# Designing a minibinder against arsenate reductase

The target is arsenate reductase from Pseudomonadota: MQVEIWHNPACGTSRNTLALIRHVGIEPTIIEYLRDPPDKQRLRDAIAAAGIGVRDAIRDKQPEYRALGLDDPSLSDDALLDAMIATPVLINRPFVFTPMGARLCRPDSSLVLDILPPCDRPFAKEDGEVVIDANGQRVR

The starting binder is: GEALRRLVRELQPVEDEVEAAYYEIPPKDPAARRELRRFLEENPRAAAYFYYIFYVYPEAAGDFTEEELRIMERAFRRLLAEVERRQ

This is the structural model for those sequences.
């Protein structure tokens, strides 16, 4: 199965998402999007495939968000996409793509399980939070 | 084990600061590299979190010097030992 993740190693949610993909038994294509960013069309397609709005894909806690005036609600989606491509730290993460769909796996990394094969092997996040319990049941 | 998980939970508040510093890697010049060293020395929780990131995802190690990695490791081991003492 072909799986692609737009990964940020400094982000705990991104690391937990990658760990879930590997736990299912898949080695994904890892794109460190801060160093190898998508072009504008790829980003637009990713957002649409994930079923979210452009503003859902912006990491609005970045200082650049306010510094560039992106909180202005009159800005078009096209203007927001231009800003994200020019300043990739604004792209929220992680996006994951599989043959079953696409997700922005935030705020909960367990969203990735919606687009992966079923898995009943127990899994806990880095901090110990359980995602798949000892009975193989998804608890998140 | 359990001490490591507890340390990871305790370090989560520094994640945004570490992420911001990570964008500056590799440092672009010697002054930026001195600034990174000062940051690591002055922010042991951030330094420990960097070490943890590279422990679980070695591909992120980037162009850190051995001295920078030693600073990170010392911070990580000290904080982990403190958590172990509380258990």
């Amino acid at each position: 199965m072909q799986v692609e993740i737009w990964h940020n190693p400094a982000c705990g949610t991104s690391r937990n998402t990658l760990a879930l993909i590997r736990h299912v038994g898949i080695e994904p294509t890892i794109i460190e999007y801060l160093r190898d960013p998508p072009d504008k069309q790829r980003l637009r397609d990713a957002i649409a495939a994930a079923g979210i709005g452009v503003r859902d894909a912006i990491r609005d806690k970045q200082p650049e968000y306010r510094a560039l005036g992106l909180d202005d609600p009159s800005l078009s989606d096209d203007a927001l996409l231009d800003a994200m491509i020019a300043t990739p730290v604004l792209i929220n993460r992680p996006f994951v793509f599989t043959p079953m769909g696409a997700r922005l796996c935030r705020p909960d990394s367990s969203l990735v399980l919606d687009i992966l094969p079923p898995c009943d092997r127990p899994f806990a996040k880095e901090d110990g939070e359980v995602v798949i319990d000892a009975n193989g049941q998804r608890v998140r | 084990g359990e001490a490591l998980r507890r340390l990871v939970r305790e370090l989560q508040p520094v994640e945004d600061e570490v992420e911001a510093a990570y964008y500056e890697i590799p440092p672009k010049d010697p002054a930026a590299r001195r600034e990174l060293r000062r940051f690591l020395e002055e922010n042991p929780r951030a330094a420990a979190y960097f070490y943890y990131i590279f422990y679980v995802y070695p591909e992120a190690a980037g162009d850190f010097t051995e001295e920078e990695l030693r600073i990170m490791e010392r911070a990580f081991r000290r904080l982990l030992a403190e958590v172990e003492r509380r258990q």

Every structure and outcome here is a model's prediction, with no assay behind it.

## 1. Positions 9 and 22

What happens with R to Y at position 9 and Y to F at position 22, both in the binder's first helix? The calculation disfavors this variant. Y9 still rests against target D127 but loses arginine's hydrogen bond to its backbone, while F22 slips off target P9 and A10. Either loss could matter.

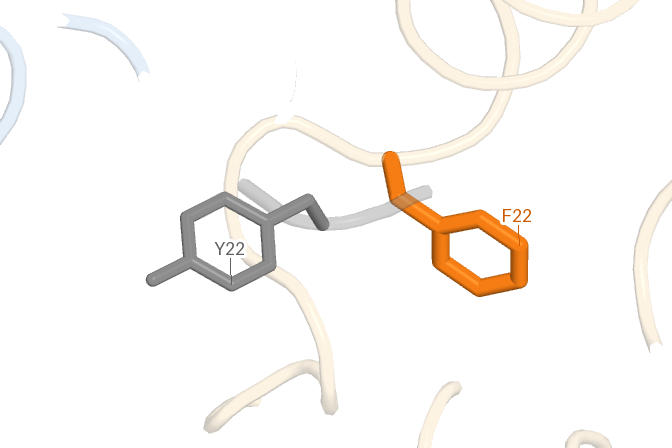
Y to F at position 22, with the old binder overlaid on the new pose, the old side chain gray, the new one orange and no target residue (blue in other close-ups) near enough to draw. Dashes in these pictures mark polar contacts in a single prediction; a bond that most other predictions lack is treated as absent in the text.

## 2. Positions 9 and 56

How about R to A at position 9, with V to N at position 56 in the third helix? This pair is disfavored. Alanine, short and nonpolar, gives up the hydrogen bond to target D127. N56 only grazes the target, as valine did, and seems to offer nothing in return.

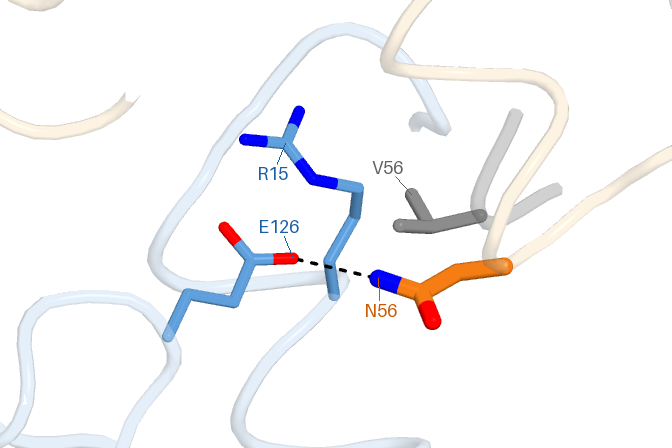
V to N at position 56, with target R15 and E126.

## 3. Positions 5 and 26

What follows from R to H at position 5 and P to L at position 26? The calculation favors the variant, and both swaps enter the current lead. H5 keeps arginine's contacts with target D127 and G128, and adds packing on E126 and a hydrogen bond to its backbone. L26 just brushes target R35. The compact histidine may fit this loop better, though its effect is not isolated.

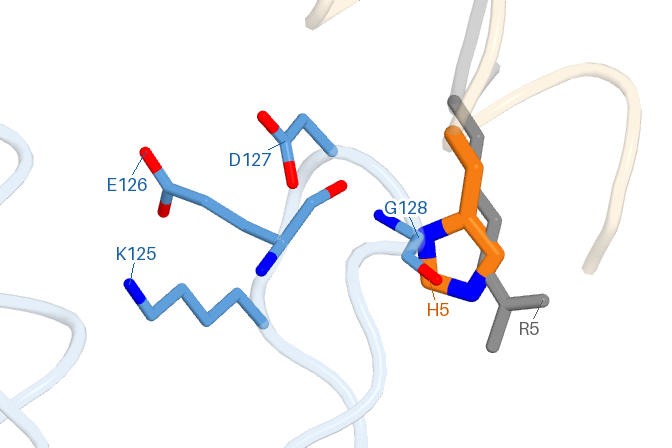
R to H at position 5, with target K125, E126, D127 and G128.

## 4. Positions 49 and 57

What do Y to R at position 49 and Y to N at position 57 bring? They are strongly disfavored. Y49, in the third helix, hydrogen-bonds to target R15; arginine gains a salt bridge to target E126 but crowds R15 with like charge. Y57, in a binder loop, covers target H7, P9, L18, I30 and E32 and hydrogen-bonds to E32. The smaller asparagine holds none of them.

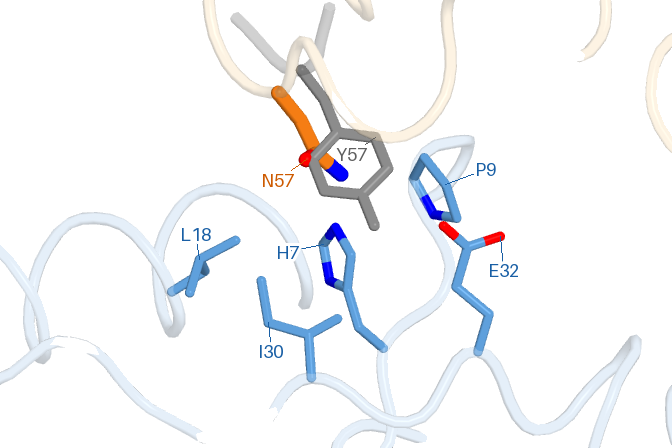
Y to N at position 57, with target H7, P9, L18, I30 and E32.

## 5. Positions 23 and 26

Where do Y to F at position 23 and L to I at position 26 leave us? The calculation is about even, so the current lead stays. F23 loses a hydrogen bond to target N8 but still packs against N8 and L34, suggesting that the ring matters more than its hydroxyl. I26 brushes target R35 just as leucine does.

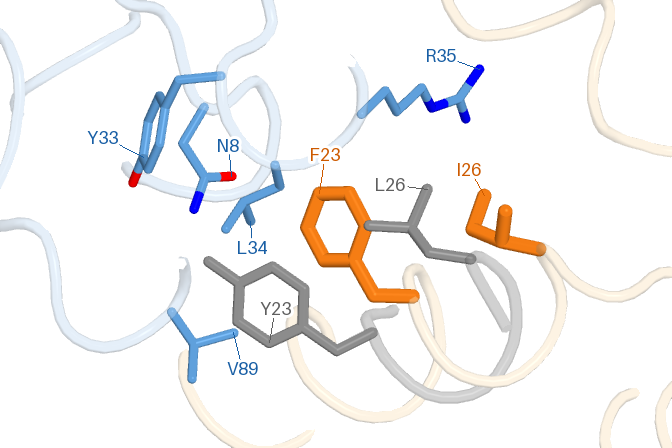
Y to F at position 23 and L to I at position 26, with target N8, L34, R35 and V89.

## 6. Positions 19 and 22

And E to M at position 19, with Y to F at position 22? The calculation strongly disfavors them. E19, in the first helix, forms salt bridges with target R59 and R93 and a hydrogen bond with N8. Uncharged methionine keeps only the packing on target A10. Position 22 makes little contact either way, so the missing charge is the likelier cause.

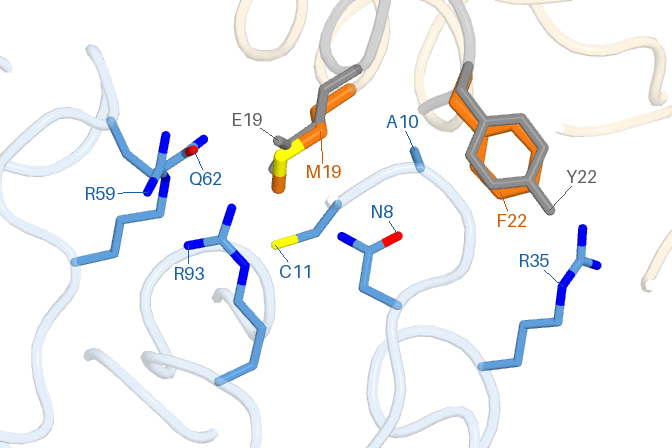
E to M at position 19 and Y to F at position 22, with target N8, A10, R35, R59 and R93.

## 7. Positions 8 and 49

How does the binder take V to I at position 8 and Y to W at position 49? This variant is heavily disfavored. I8 lies against target E126 as valine does, but W49 loses the hydrogen bond to target R15. Tryptophan has no hydroxyl to accept a bond from arginine, which may explain the result.

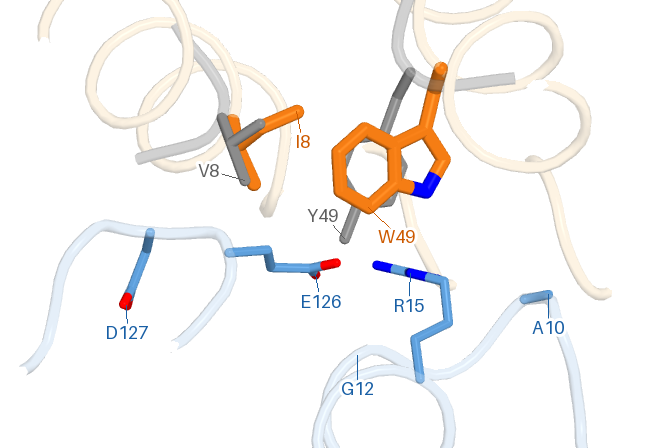
Y to W at position 49 and V to I at position 8, with target R15, E126 and D127.

## 8. Positions 19 and 57

What comes of E to R at position 19 and Y to A at position 57? The calculation weighs heavily against them. The binder adopts a different pose, with R19 on target M100 and A57 on target F97. Reversing the charge opposite target R59 and R93 while removing a large ring plausibly undoes the original fit.

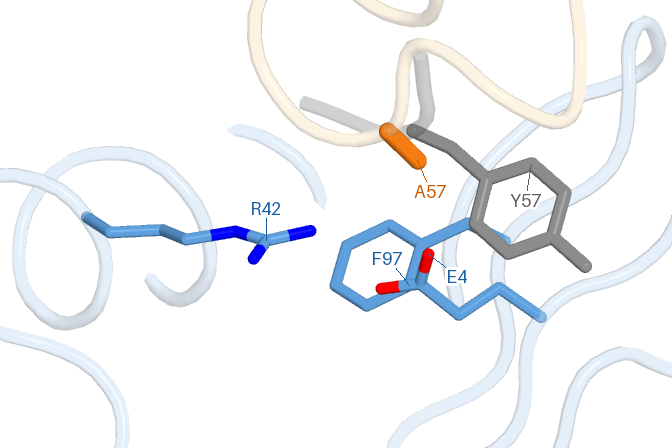
Y to A at position 57, with the old binder overlaid on the new pose and target E4, R42 and F97.

## 9. Positions 22 and 49

What about Y to L at position 22 and Y to F at position 49? The pair is strongly disfavored. L22 loses tyrosine's already faint contacts. F49 keeps a ring but cannot hydrogen-bond to target R15, again pointing to that hydroxyl. Salt bridges from binder D16 to target K61 and binder D63 to target R35 also disappear.

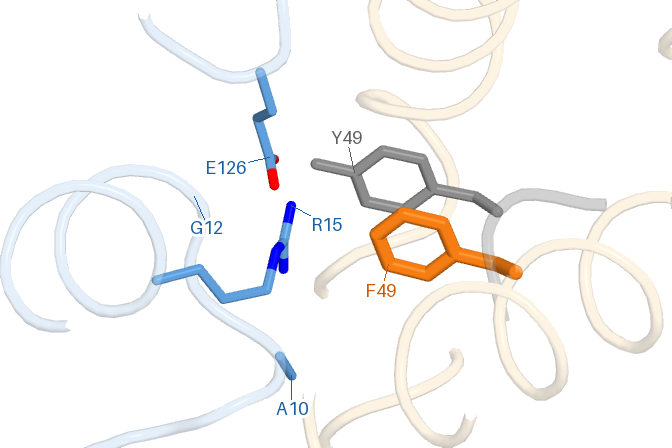
Y to F at position 49, with target A10, G12, R15 and E126.

## 10. Positions 15 and 59

What is the effect of E to D at position 15 and, in the fourth helix, E to R at position 59? The calculation strongly disfavors it and finds no reliable pose. Binder E15 packs on target C11 and hydrogen-bonds to the backbone of G12, which aspartate may be too short to reach. The new arginine could also repel target R22, but without a pose both explanations are guesses.

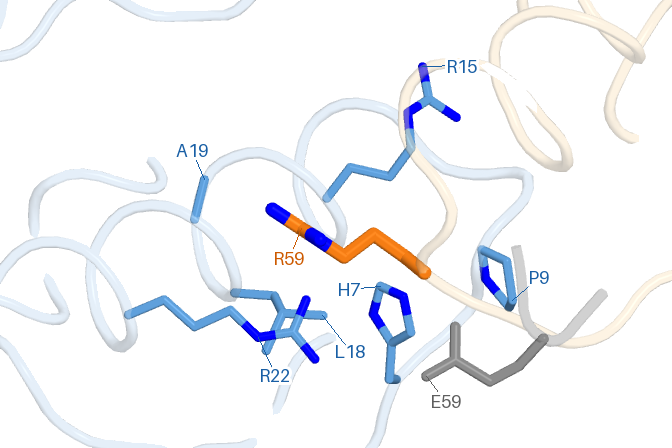
E to R at position 59, overlaid on the current lead's pose, with target R15, L18 and R22.

## 11. Positions 25 and 52

How do I to F at position 25 and Y to H at position 52 fare? They are neither favored nor disfavored, and neither is kept. Position 25 has no lasting target contact before or after. H52, in the third helix, reproduces tyrosine's packing and hydrogen bond with target E126, although binder H5 loses its hold on that residue.

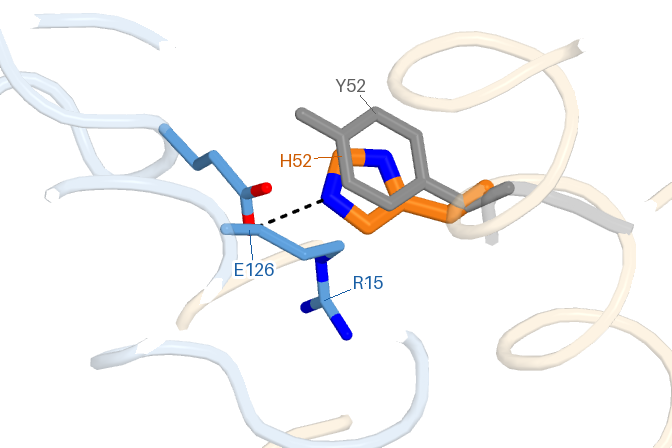
Y to H at position 52, with target R15 and E126.

## 12. Positions 27 and 52

And P to S at position 27, with Y to H at position 52? This variant is favored by the calculation and becomes the current lead. H52 again preserves the contacts with target E126, while S27 makes no lasting contact. Binder Y22 and A60 now pack on target P9, and binder R9 on target D127. Replacing proline may let the first helix settle differently, but the swapped residues' own contacts do not explain the gain.

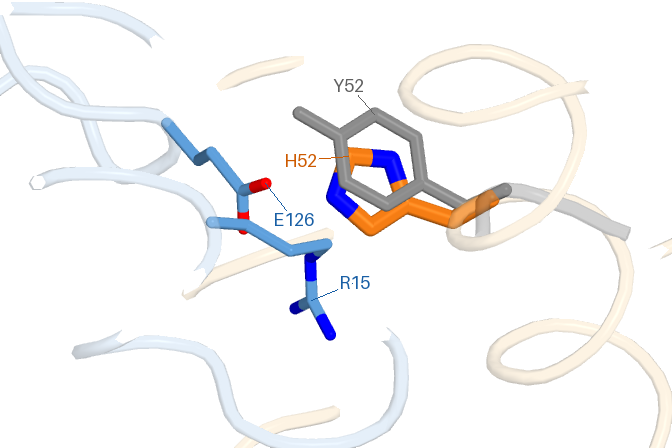
Y to H at position 52, with target R15 and E126.

## 13. Positions 12 and 57

What results from Q to R at position 12 and Y to K at position 57? The calculation comes down hard against the pair. R12 turns a hydrogen bond with target D127 into a salt bridge, but K57 abandons the patch around target P9 and L18. Flexible, charged lysine seems a poor substitute for a flat ring there.

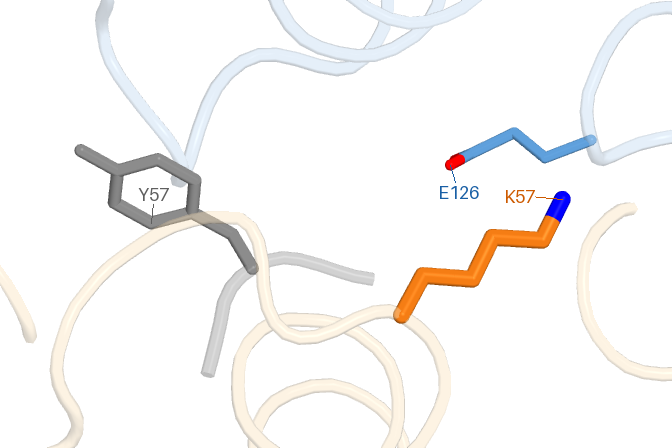
Y to K at position 57, with the old binder overlaid on the new pose and target E126.

## 14. Positions 9 and 19

What of R to D at position 9 and E to P at position 19? They are strongly disfavored, with no trustworthy pose. Aspartate would face the like-charged target D127. Proline cannot form salt bridges with target R59 and R93, and may kink the first helix.

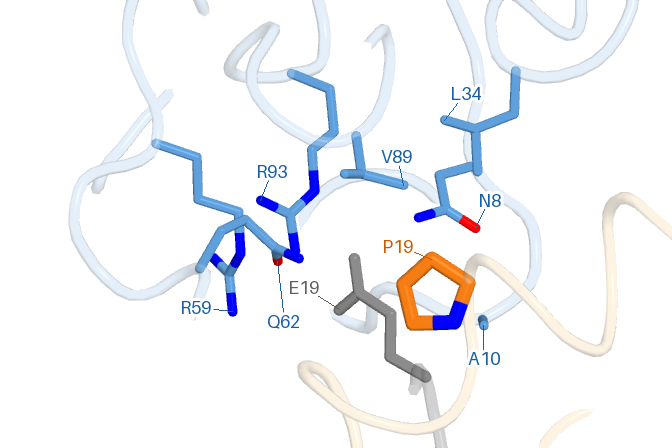
E to P at position 19, with target N8, A10, R59 and R93.

## 15. Positions 15 and 22

What changes with E to Q at position 15 and Y to F at position 22? The calculation disfavors this variant. F22 keeps its packing on target P9 and A10, whereas Q15 loses both the packing on target C11 and the hydrogen bond to G12. Glutamine matches glutamate's length, so this site probably wants the charge too.

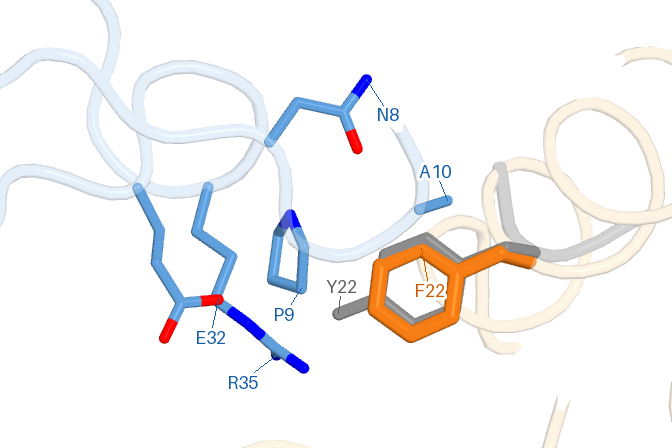
Y to F at position 22, with target N8, P9, A10, E32 and R35.

## 16. Positions 12 and 59

How do Q to K at position 12 and E to F at position 59 play out? The variant is heavily disfavored. K12 loses the hydrogen bond to target D127. F59 lands on target H7, P9, L18, I30 and E32, while binder Y57 comes off P9. The two rings may be competing for one patch.

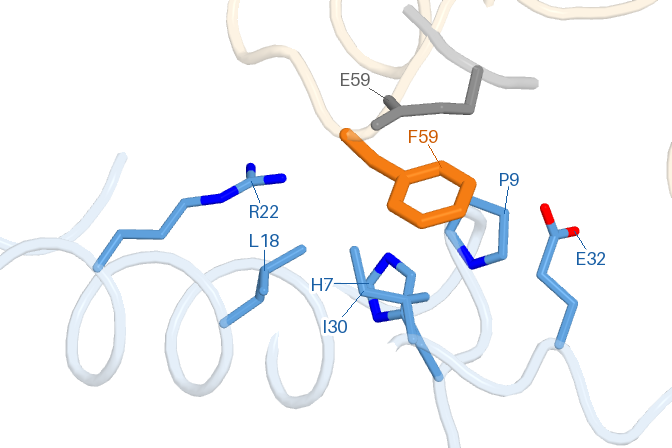
E to F at position 59, with the old binder overlaid on the new pose and target H7, P9, L18, I30 and E32.

## 17. Positions 23 and 60

What do we get from Y to F at position 23 and A to L at position 60? The calculation disfavors them. F23 keeps target V89 but loses L34. L60 still sits on target P9, while binder I53, V56 and Y57 each lose a contact. Since F23 was tolerated in variant 5, leucine's bulk is the likelier cause, though the current lead has changed since then.

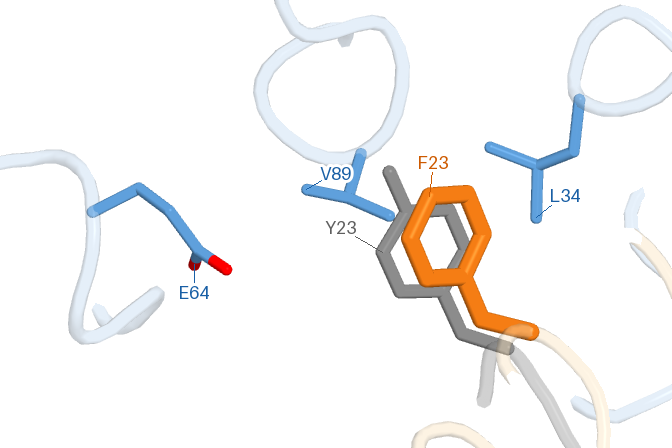
Y to F at position 23, with target L34, E64 and V89.

## What this target wants

The best design is variant 12, which carries H5, L26, S27 and H52. The calculation favors it strongly over the start and predicts its interface with confidence.

Its sequence is: GEALHRLVRELQPVEDEVEAAYYEILSKDPAARRELRRFLEENPRAAAYFYHIFYVYPEAAGDFTEEELRIMERAFRRLLAEVERRQ

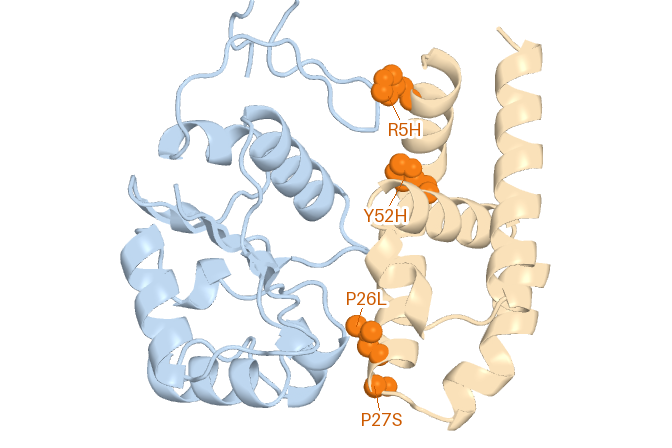
The final complex, with the target pale blue, the binder pale orange and the changed side chains as orange spheres.

Swaps came in pairs, so single positions are judged by inference. The predictions favor glutamate at binder position 19, facing target R59 and R93, and at position 15, against target C11 and G12. Binder D16 and D63 add further salt bridges. They also favor tyrosine at position 57, covering the patch around target P9 and L18, and at position 49, offering a hydroxyl to target R15.

Along the target's E126 to G128 loop, the favored binder residues are the hydrogen-bonding H5, R9, Q12 and H52. Aromatic rings at positions 22 and 23 and a small residue at 60 complete the packing.

The predictions argue against removing the acids at 15 and 19, replacing tyrosine at 49 or 57, putting proline at 19, or adding bulk at 59 and 60. A new salt bridge does not appear to make up for losing an established anchor.